# A nanobody against the helices of LA_4332

The site on the nucleoid-associated protein LA_4332, from Leptospiraceae, poses an awkward chemical problem. It is largely helical and rich in phenylalanine, with lysines and small polar residues in between. A binder has to cover greasy side chains without stranding polar groups away from water.

The target sequence is: MFDKIKNFSEILSNMGSFREKMEEVKKRIASIRVVGDAGAGMVTVTASGEGQITNVFINKQLFDADDNKMLEDLVMAATNDALKKAKEATAYEFQSASGGLDFSEISKMFGGKFG

The starting nanobody is: QVQLQESGGGSVQAGGSLTLSCAASGYTFGLLITGWFRQAPGKENEGVAAISAGGSSTTYADSVKGRFTISRDNAKDTVYLRMNSLKPEDTAIYYCASLYYDIYREKPIIYWGQGTQVTVSS

Co-folded model of the target and the binder:
């Protein structure tokens, strides 16, 4: 019998509550919407907690300025800002959920295992 | 994927102090628990300390309670092990490891660092 299977039996006995907690985290992440901004609102980008871009807004003045490099730079900046905010919101959900886990049982797996 | 990099190891005399760092990089958003393990030559690995991603829960091996402190700085994705009152028995390679949860694959994954040597001489 593998030591992994024996060590995981203690975790498996708690997997129902762990799985339920992680399903709750997944639902909260799916509802996350964040807005990245560049150029004082000239470009905004909306991202989901799942990392999908769901909207891009570009002020028409940028298009009419006929400056492709500036437009590209602002879109990149707003997109990166949106992705950063989405990652931060996602990380917060995992941090919040981590306090409700069966910490003593999961940490015993670390203590008894060396890979 | 997540990469863990330990640092801060070295040699110190008994009674001395060291602080180890475990810096996480990559896609770190599903990390739940990070811990420190150690292995001395010819001995089994031993869990040393662990901390939850939110920092609210910690645990320690009995052999290090009162001497070692685990902490984290989530802005830097870094976990620290402050080791005080070091003894020759603390000599080992120290590894950090993190429990990660992939919510889409619905799988826990354990990532390991490469290890850092701590040597305590009398």
């Amino acid at each position: 019998m593998f030591d992994k299977i024996k060590n995981f039996s203690e975790i498996l006995s708690n997997m129902g509550s762990f799985r339920e907690k992680m399903e709750e985290v997944k639902k909260r992440i799916a509802s996350i919407r964040v807005v990245g901004d560049a150029g004082a609102g000239m470009v905004t980008v909306t991202a989901s907690g799942e990392g999908q871009i769901t909207n891009v807004f570009i002020n028409k003045q940028l298009f009419d300025a006929d400056d492709n490099k500036m437009l590209e730079d602002l879109v990149m900046a707003a997109t990166n800002d949106a992705l950063k905010k989405a990652k931060e919101a996602t990380a917060y959900e995992f941090q919040s959920a981590s306090g409700g886990l069966d910490f003593s049982e999961i940490s015993k797996m670390f203590g008894g295992k060396f890979g | 994927q997540v990469q863990l990099q330990e640092s801060g190891g070295g040699s110190v005399q008994a009674g001395g102090s060291l602080t180890l760092s475990c810096a996480a990089s990559g896609y770190t958003f599903g990390l739940l628990i990070t811990g420190w393990f150690r292995q001395a030559p010819g001995k089994e690995n031993e869990g040393v300390a662990a901390i939850s991603a939110g920092g609210s829960s910690t645990t320690y091996a009995d052999s290090v309670k009162g001497r070692f402190t685990i902490s984290r700085d989530n802005a830097k994705d870094t976990v620290y092990l402050r080791m005080n009152s070091l003894k020759p028995e603390d000599t080992a390679i120290y590894y950090c490891a993190s429990l990660y949860y992939d919510i889409y694959r619905e799988k826990p994954i354990i990532y390991w660092g490469q290890g850092t040597q701590v040597t305590v001489s009398s």

Numbering runs sequentially along each chain and follows no antibody scheme. All structures and binding effects here are computed, and only experiments could confirm them. Each mutant is compared with the parent sequence, the best design at that point.

## CDR3 and the neighboring loops

Ile103→Ala, when placed in the parent sequence, is predicted to shift binding sharply for the worse. The binder's Ile103, in CDR3, rests against target Lys26, Ile29 and Phe94, and with alanine there is no dependable pose for the complex. A methyl group probably cannot reach across the two hydrophobic residues and the lysine's aliphatic stem. Isoleucine stays.

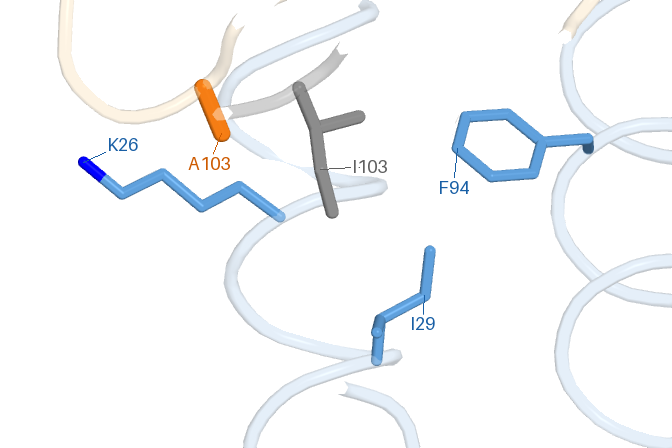
Ile103→Ala beside target Lys26, Ile29 and Phe94, with the old side chain gray, the new one orange and target residues blue. These views use one predicted model apiece and draw its polar contacts as dashes; only those that persist from model to model count as bonds in the text.

What happens to predicted binding with Gly54→Asn, Thr58→Val and Tyr101→Ile together is that it goes down steeply. In the parent's CDR2, Gly54 makes a backbone hydrogen bond to target Ser98 and Thr58 only grazes target Phe103, while Tyr101 in CDR3 lies on target Phe18 and Met22. The mutant has no reliable pose. We cannot apportion blame among three simultaneous edits, and none is kept.

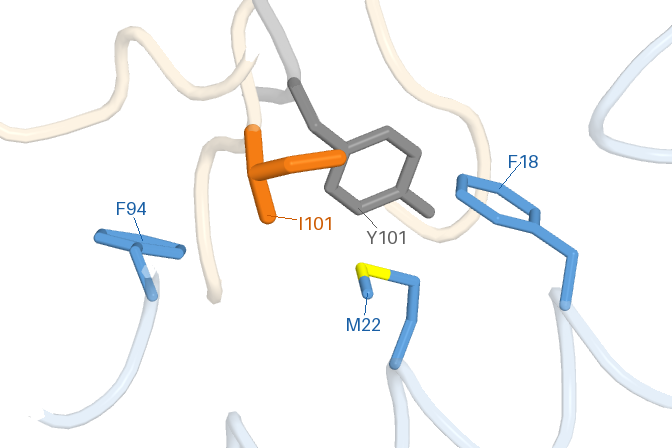
The Tyr101→Ile edit with target Phe18, Met22 and Phe94.

Modelled binding to the target, given Tyr101→Val alone, drops a long way. The ring that covered target Phe18 and Met22 is gone, and the binder's placement becomes uncertain. Valine is hydrophobic but short and branched, so greasiness by itself appears insufficient here. The parent keeps its tyrosine.

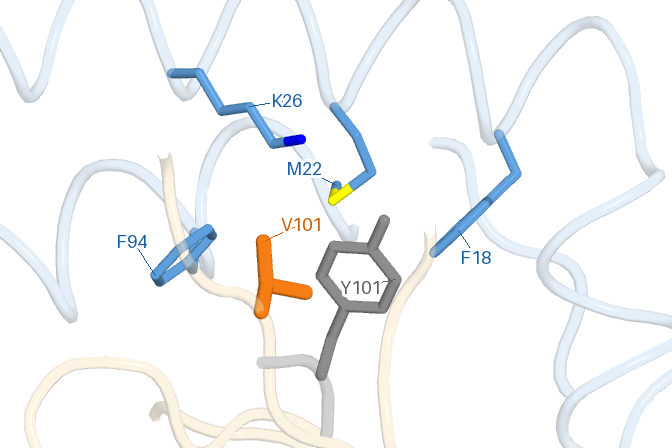
Tyr101→Val among target Phe18, Met22, Lys26 and Phe94.

Leu31→Ile, placed in the parent's CDR1, leaves predicted binding about where it was. Either isomer merely brushes target Phe94. Moving the branch point of so peripheral a side chain probably buries nothing new, and the edit is not adopted.

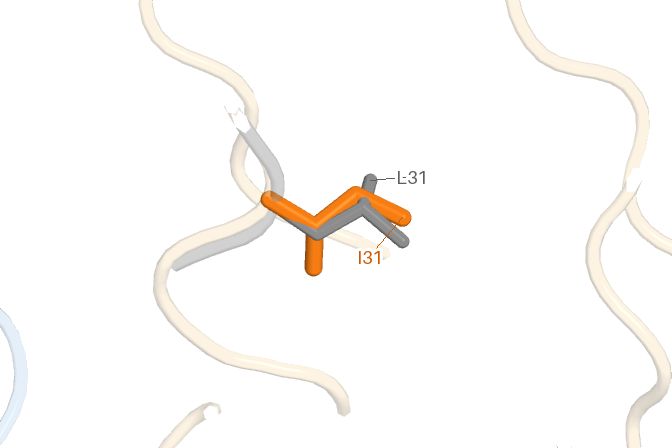
Leu31→Ile, with no target residue near enough to draw.

With Tyr101→His, computed binding goes down, plainly but less than with valine. Again the tyrosine's fit against target Phe18 and Met22 gives way to an uncertain pose. Histidine retains a flat ring, which may soften the loss, but it is smaller and more polar than tyrosine and presumably covers this patch less well. The parent stands.

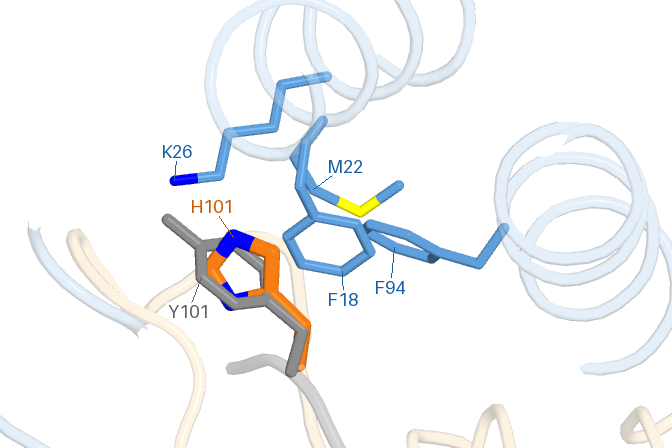
Tyr101→His alongside target Phe18, Met22, Lys26 and Phe94.

## CDR2 and the base of CDR3

Predicted binding, given Gly54→Ala, drops. The glycine's backbone hydrogen bonds to target Ser98, and the alanine mutant cannot be placed reliably. Alanine has the same backbone groups, so the likely trouble is crowding by the methyl or a turn geometry that suits only glycine. Either would also fit the earlier mutant carrying asparagine here. Glycine is retained.

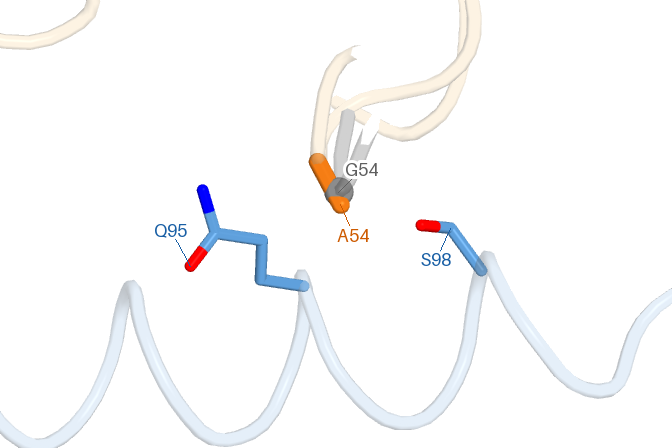
Gly54→Ala next to target Gln95 and Ser98.

Ala50→Gly in the parent sequence leaves modelled binding essentially unchanged. This CDR2 alanine skims target Phe103 and Ser107, whereas glycine skims only Phe103, and the binder's Ser52 also slips off that ring. These light contacts seem to matter little, and the edit is not taken forward.

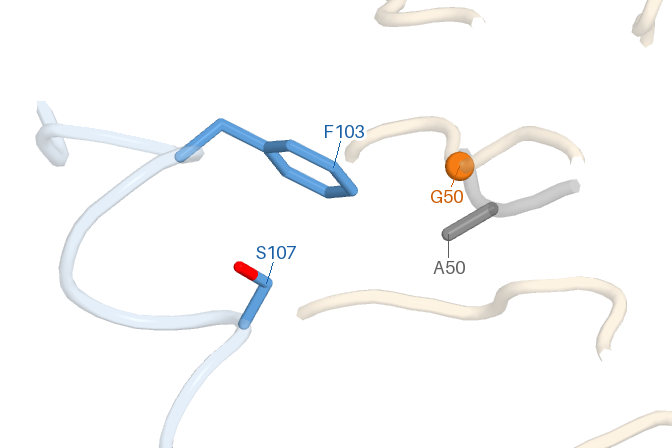
Ala50→Gly near target Phe103 and Ser107.

What happens with Leu99→Asp is that predicted binding goes far down. The binder's Leu99, early in CDR3, sits against target Phe110, and the aspartate mutant has no well-defined pose. A carboxylate pressed against a phenyl ring would give up its water with no charge to pair with, which is a plausible cause. The edit is dropped.

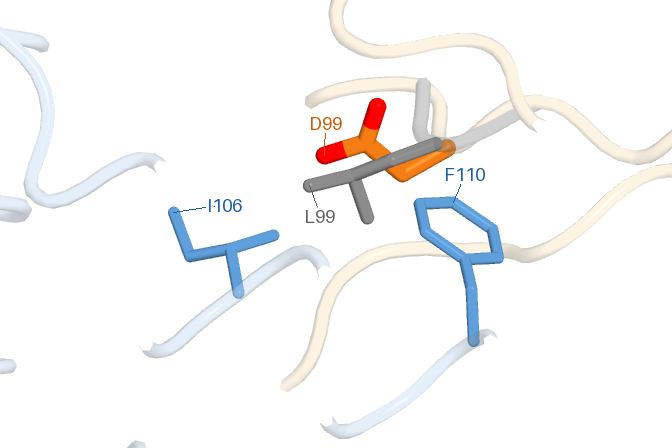
Leu99→Asp, laid onto the parent's pose, with target Ile106 and Phe110.

Computed binding, given Leu99→Met, stays about level. Methionine leans on target Phe8 where leucine leaned on Phe110. Meanwhile the binder's Phe29 moves from target Lys87 to Ile29 and Phe94, and its Ile103 and Tyr104 lose their packing with target Ile29 and Glu50, respectively. Set beside aspartate, this suggests that position 99 needs a nonpolar side chain but is lenient about shape. Leucine remains.

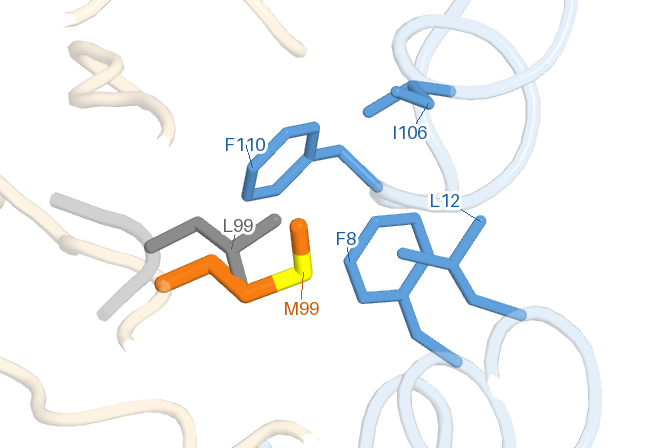
Leu99→Met among target Phe8, Leu12, Ile106 and Phe110.

Ile51→Arg, when placed in the parent's CDR2, shifts predicted binding favorably. Its own contacts do not explain this, since arginine, like isoleucine, hardly reaches target Phe103. The differences lie elsewhere: the binder's framework Asp77 gains a salt bridge to target Lys87, its Pro108 settles on target Phe18, and its Tyr104 stops packing against target Glu50. The effect may be an indirect adjustment of how the nanobody sits. This mutant becomes the parent sequence.

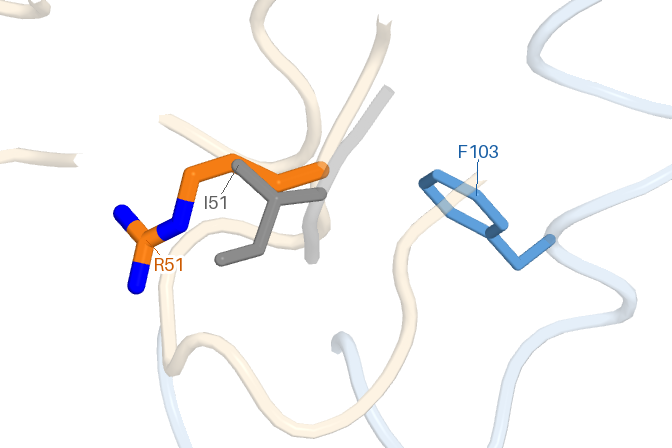
Ile51→Arg with target Phe103.

## The patch around target Phe18, Met22 and Phe94

With Leu32→Asn, predicted binding goes down heavily. In the new parent, this CDR1 leucine nestles among target Phe18, Met22, Phe94 and Leu101, and with asparagine no trustworthy pose emerges. The two side chains are similar in size, so the likely fault is an amide in a pocket with little to hydrogen bond to. Leucine is kept.

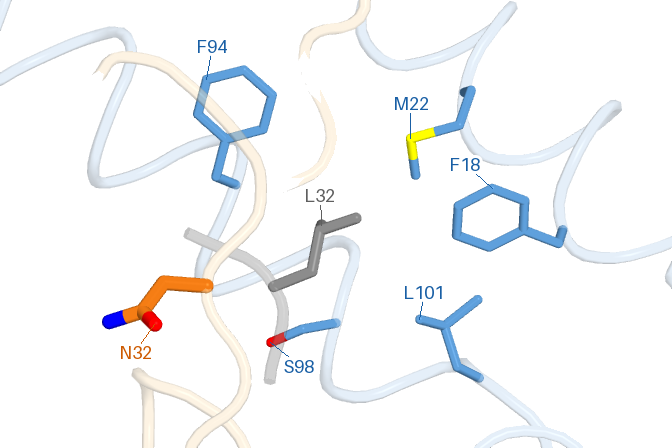
Leu32→Asn amid target Phe18, Met22, Phe94, Ser98 and Leu101.

Modelled binding, given Leu32→Phe, Ala53→Leu and Thr58→Ile together, also drops greatly. The binder's Phe32 keeps target Phe18 and Leu101 and picks up Ser98, but loses Met22 and Phe94. Leu53 meets target Gln95 as alanine did, and position 58 still only grazes target Phe103. Farther off, binder Asp62, Asp77 and Pro108 part from target Gly115, Lys87 and Phe18, respectively. The added bulk may lever the binder out of position, though no single edit can be blamed. All three are discarded.

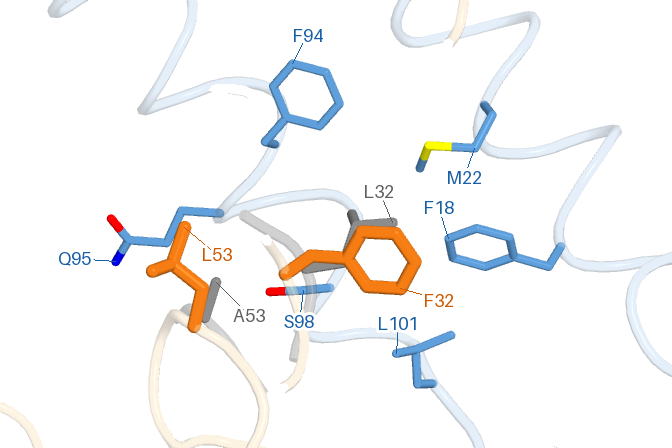
Leu32→Phe and Ala53→Leu with target Phe18, Met22, Phe94, Gln95, Ser98 and Leu101.

Tyr101→Met in the parent sequence is predicted to shift binding strongly for the worse. The tyrosine now spans target Phe18, Met22 and Phe94, and without it the pose is again unresolved. Methionine offers length and hydrophobicity but no flat face. Together with valine and histidine, it suggests that this position needs a large aromatic ring, and tyrosine stays.

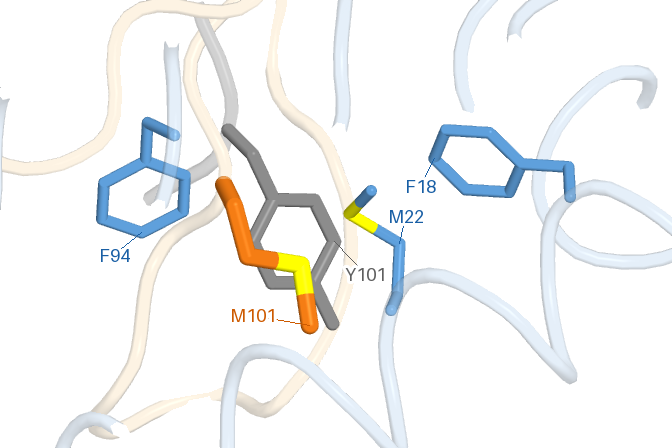
Tyr101→Met facing target Phe18, Met22 and Phe94.

## The rim and the target's C-terminal stretch

What happens to computed binding with Ser57→Thr is that it stays put. Both CDR2 residues lie against target Phe103, and the one contact lost is between the binder's Ile103 and target Ile29. There seems to be room for the extra methyl but no reward for it, so serine stays.

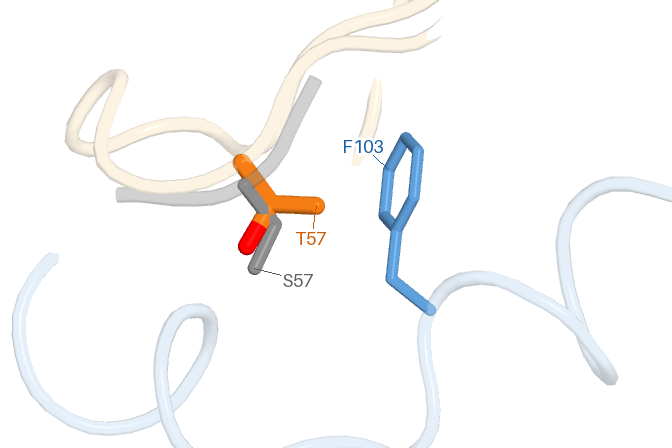
Ser57→Thr beside target Phe103.

Predicted binding, given Tyr104→Phe in CDR3, stays roughly level. The parent's tyrosine hydrogen bonds to the backbone of target Glu50, while phenylalanine simply rests on that residue. The binder's Ile110 gains contact with target Ile5, and its Ser52 loses target Ser98. A hydrogen bond at the rim competes with water, which may be why it is dispensable. The parent is unchanged.

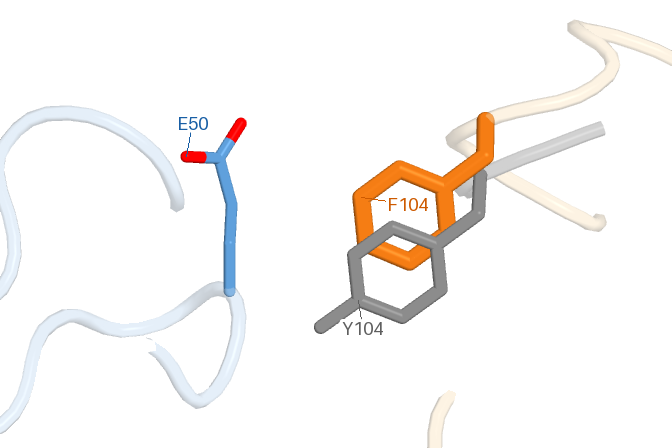
Tyr104→Phe at target Glu50.

Phe29→Arg, Gly35→Tyr and Thr59→Asn, placed together in the parent sequence, shift predicted binding strongly for the better. In CDR1, Phe29 only skimmed target Lys87, whereas arginine lies along Lys87 and Thr90. Gly35 scarcely met target Phe110, but tyrosine fits against Phe103, Ser107, Phe110 and Phe114 and hydrogen bonds to the backbone of Phe103 and Ser107. In CDR2, Asn59 keeps threonine's contacts with target Phe103 and Phe114.

Elsewhere, the binder's Glu44 gains a salt bridge to target Lys113, its Leu99 reaches target Ile106 and its Lys107 reaches target Ser9, while its Asp62 leaves target Gly115. Tyr35 is the tempting explanation, since its ring appears to fill a space that glycine left empty and its hydroxyl finds partners. No mutant isolates it, however, so the credit belongs to the set, and all three edits are carried forward.

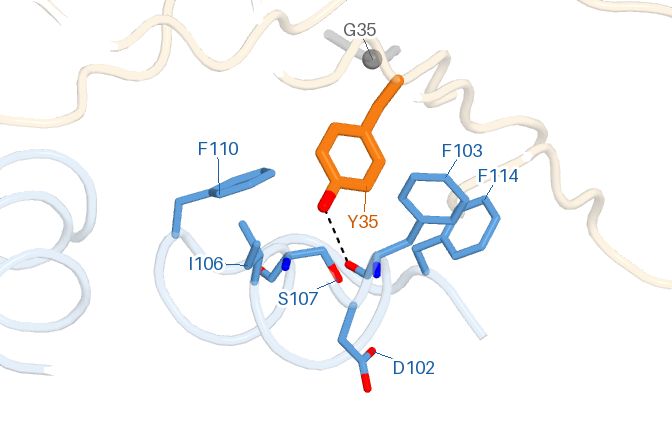
Gly35→Tyr among target Asp102, Phe103, Ile106, Ser107, Phe110 and Phe114.

## The complex as a whole

The best design overall combines Phe29→Arg, Gly35→Tyr, Ile51→Arg and Thr59→Asn. It is predicted to bind far better than the starting nanobody, with a well-defined interface.

Its sequence is: QVQLQESGGGSVQAGGSLTLSCAASGYTRGLLITYWFRQAPGKENEGVAARSAGGSSTNYADSVKGRFTISRDNAKDTVYLRMNSLKPEDTAIYYCASLYYDIYREKPIIYWGQGTQVTVSS

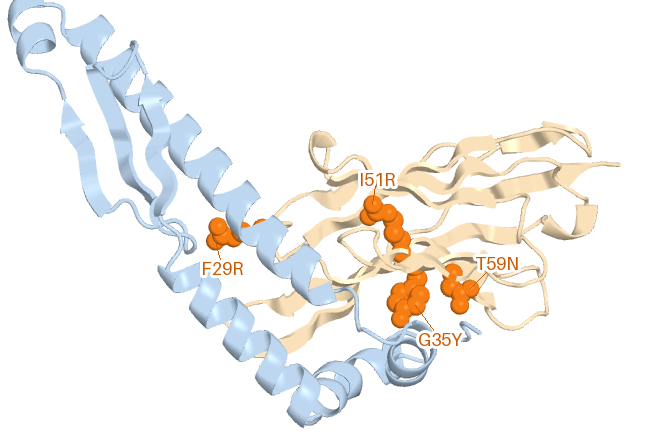
The whole final complex, with the target pale blue, the binder pale orange and side chains that differ from the start shown as orange spheres.

## What this target wants

The predictions favor a binder that covers two hydrophobic areas. Around target Phe18, Met22 and Phe94, they favor leucine at binder position 32, a large aromatic ring at 101, and a sizable aliphatic side chain at 103 that extends to target Lys26. Around target Phe103, Ile106, Phe110 and Phe114, they favor leucine or methionine at binder position 99, and tyrosine at 35, at least in company with Arg29 and Asn59.

Binder position 54 is best left as glycine, its backbone close to target Ser98. Arginine at 51 is favored for reasons that remain unclear. Salt bridges from binder Asp77 to target Lys87 and from binder Glu44 to target Lys113 accompany the predicted gains, though neither was tested directly. Binder positions 31, 50, 57 and 104 accept conservative edits without evident benefit.

The predictions argue against a short polar or charged side chain at binder position 32 or 99, against shrinking 101 or 103, against a side chain at 54, and against enlarging 32, 53 and 58 all at once.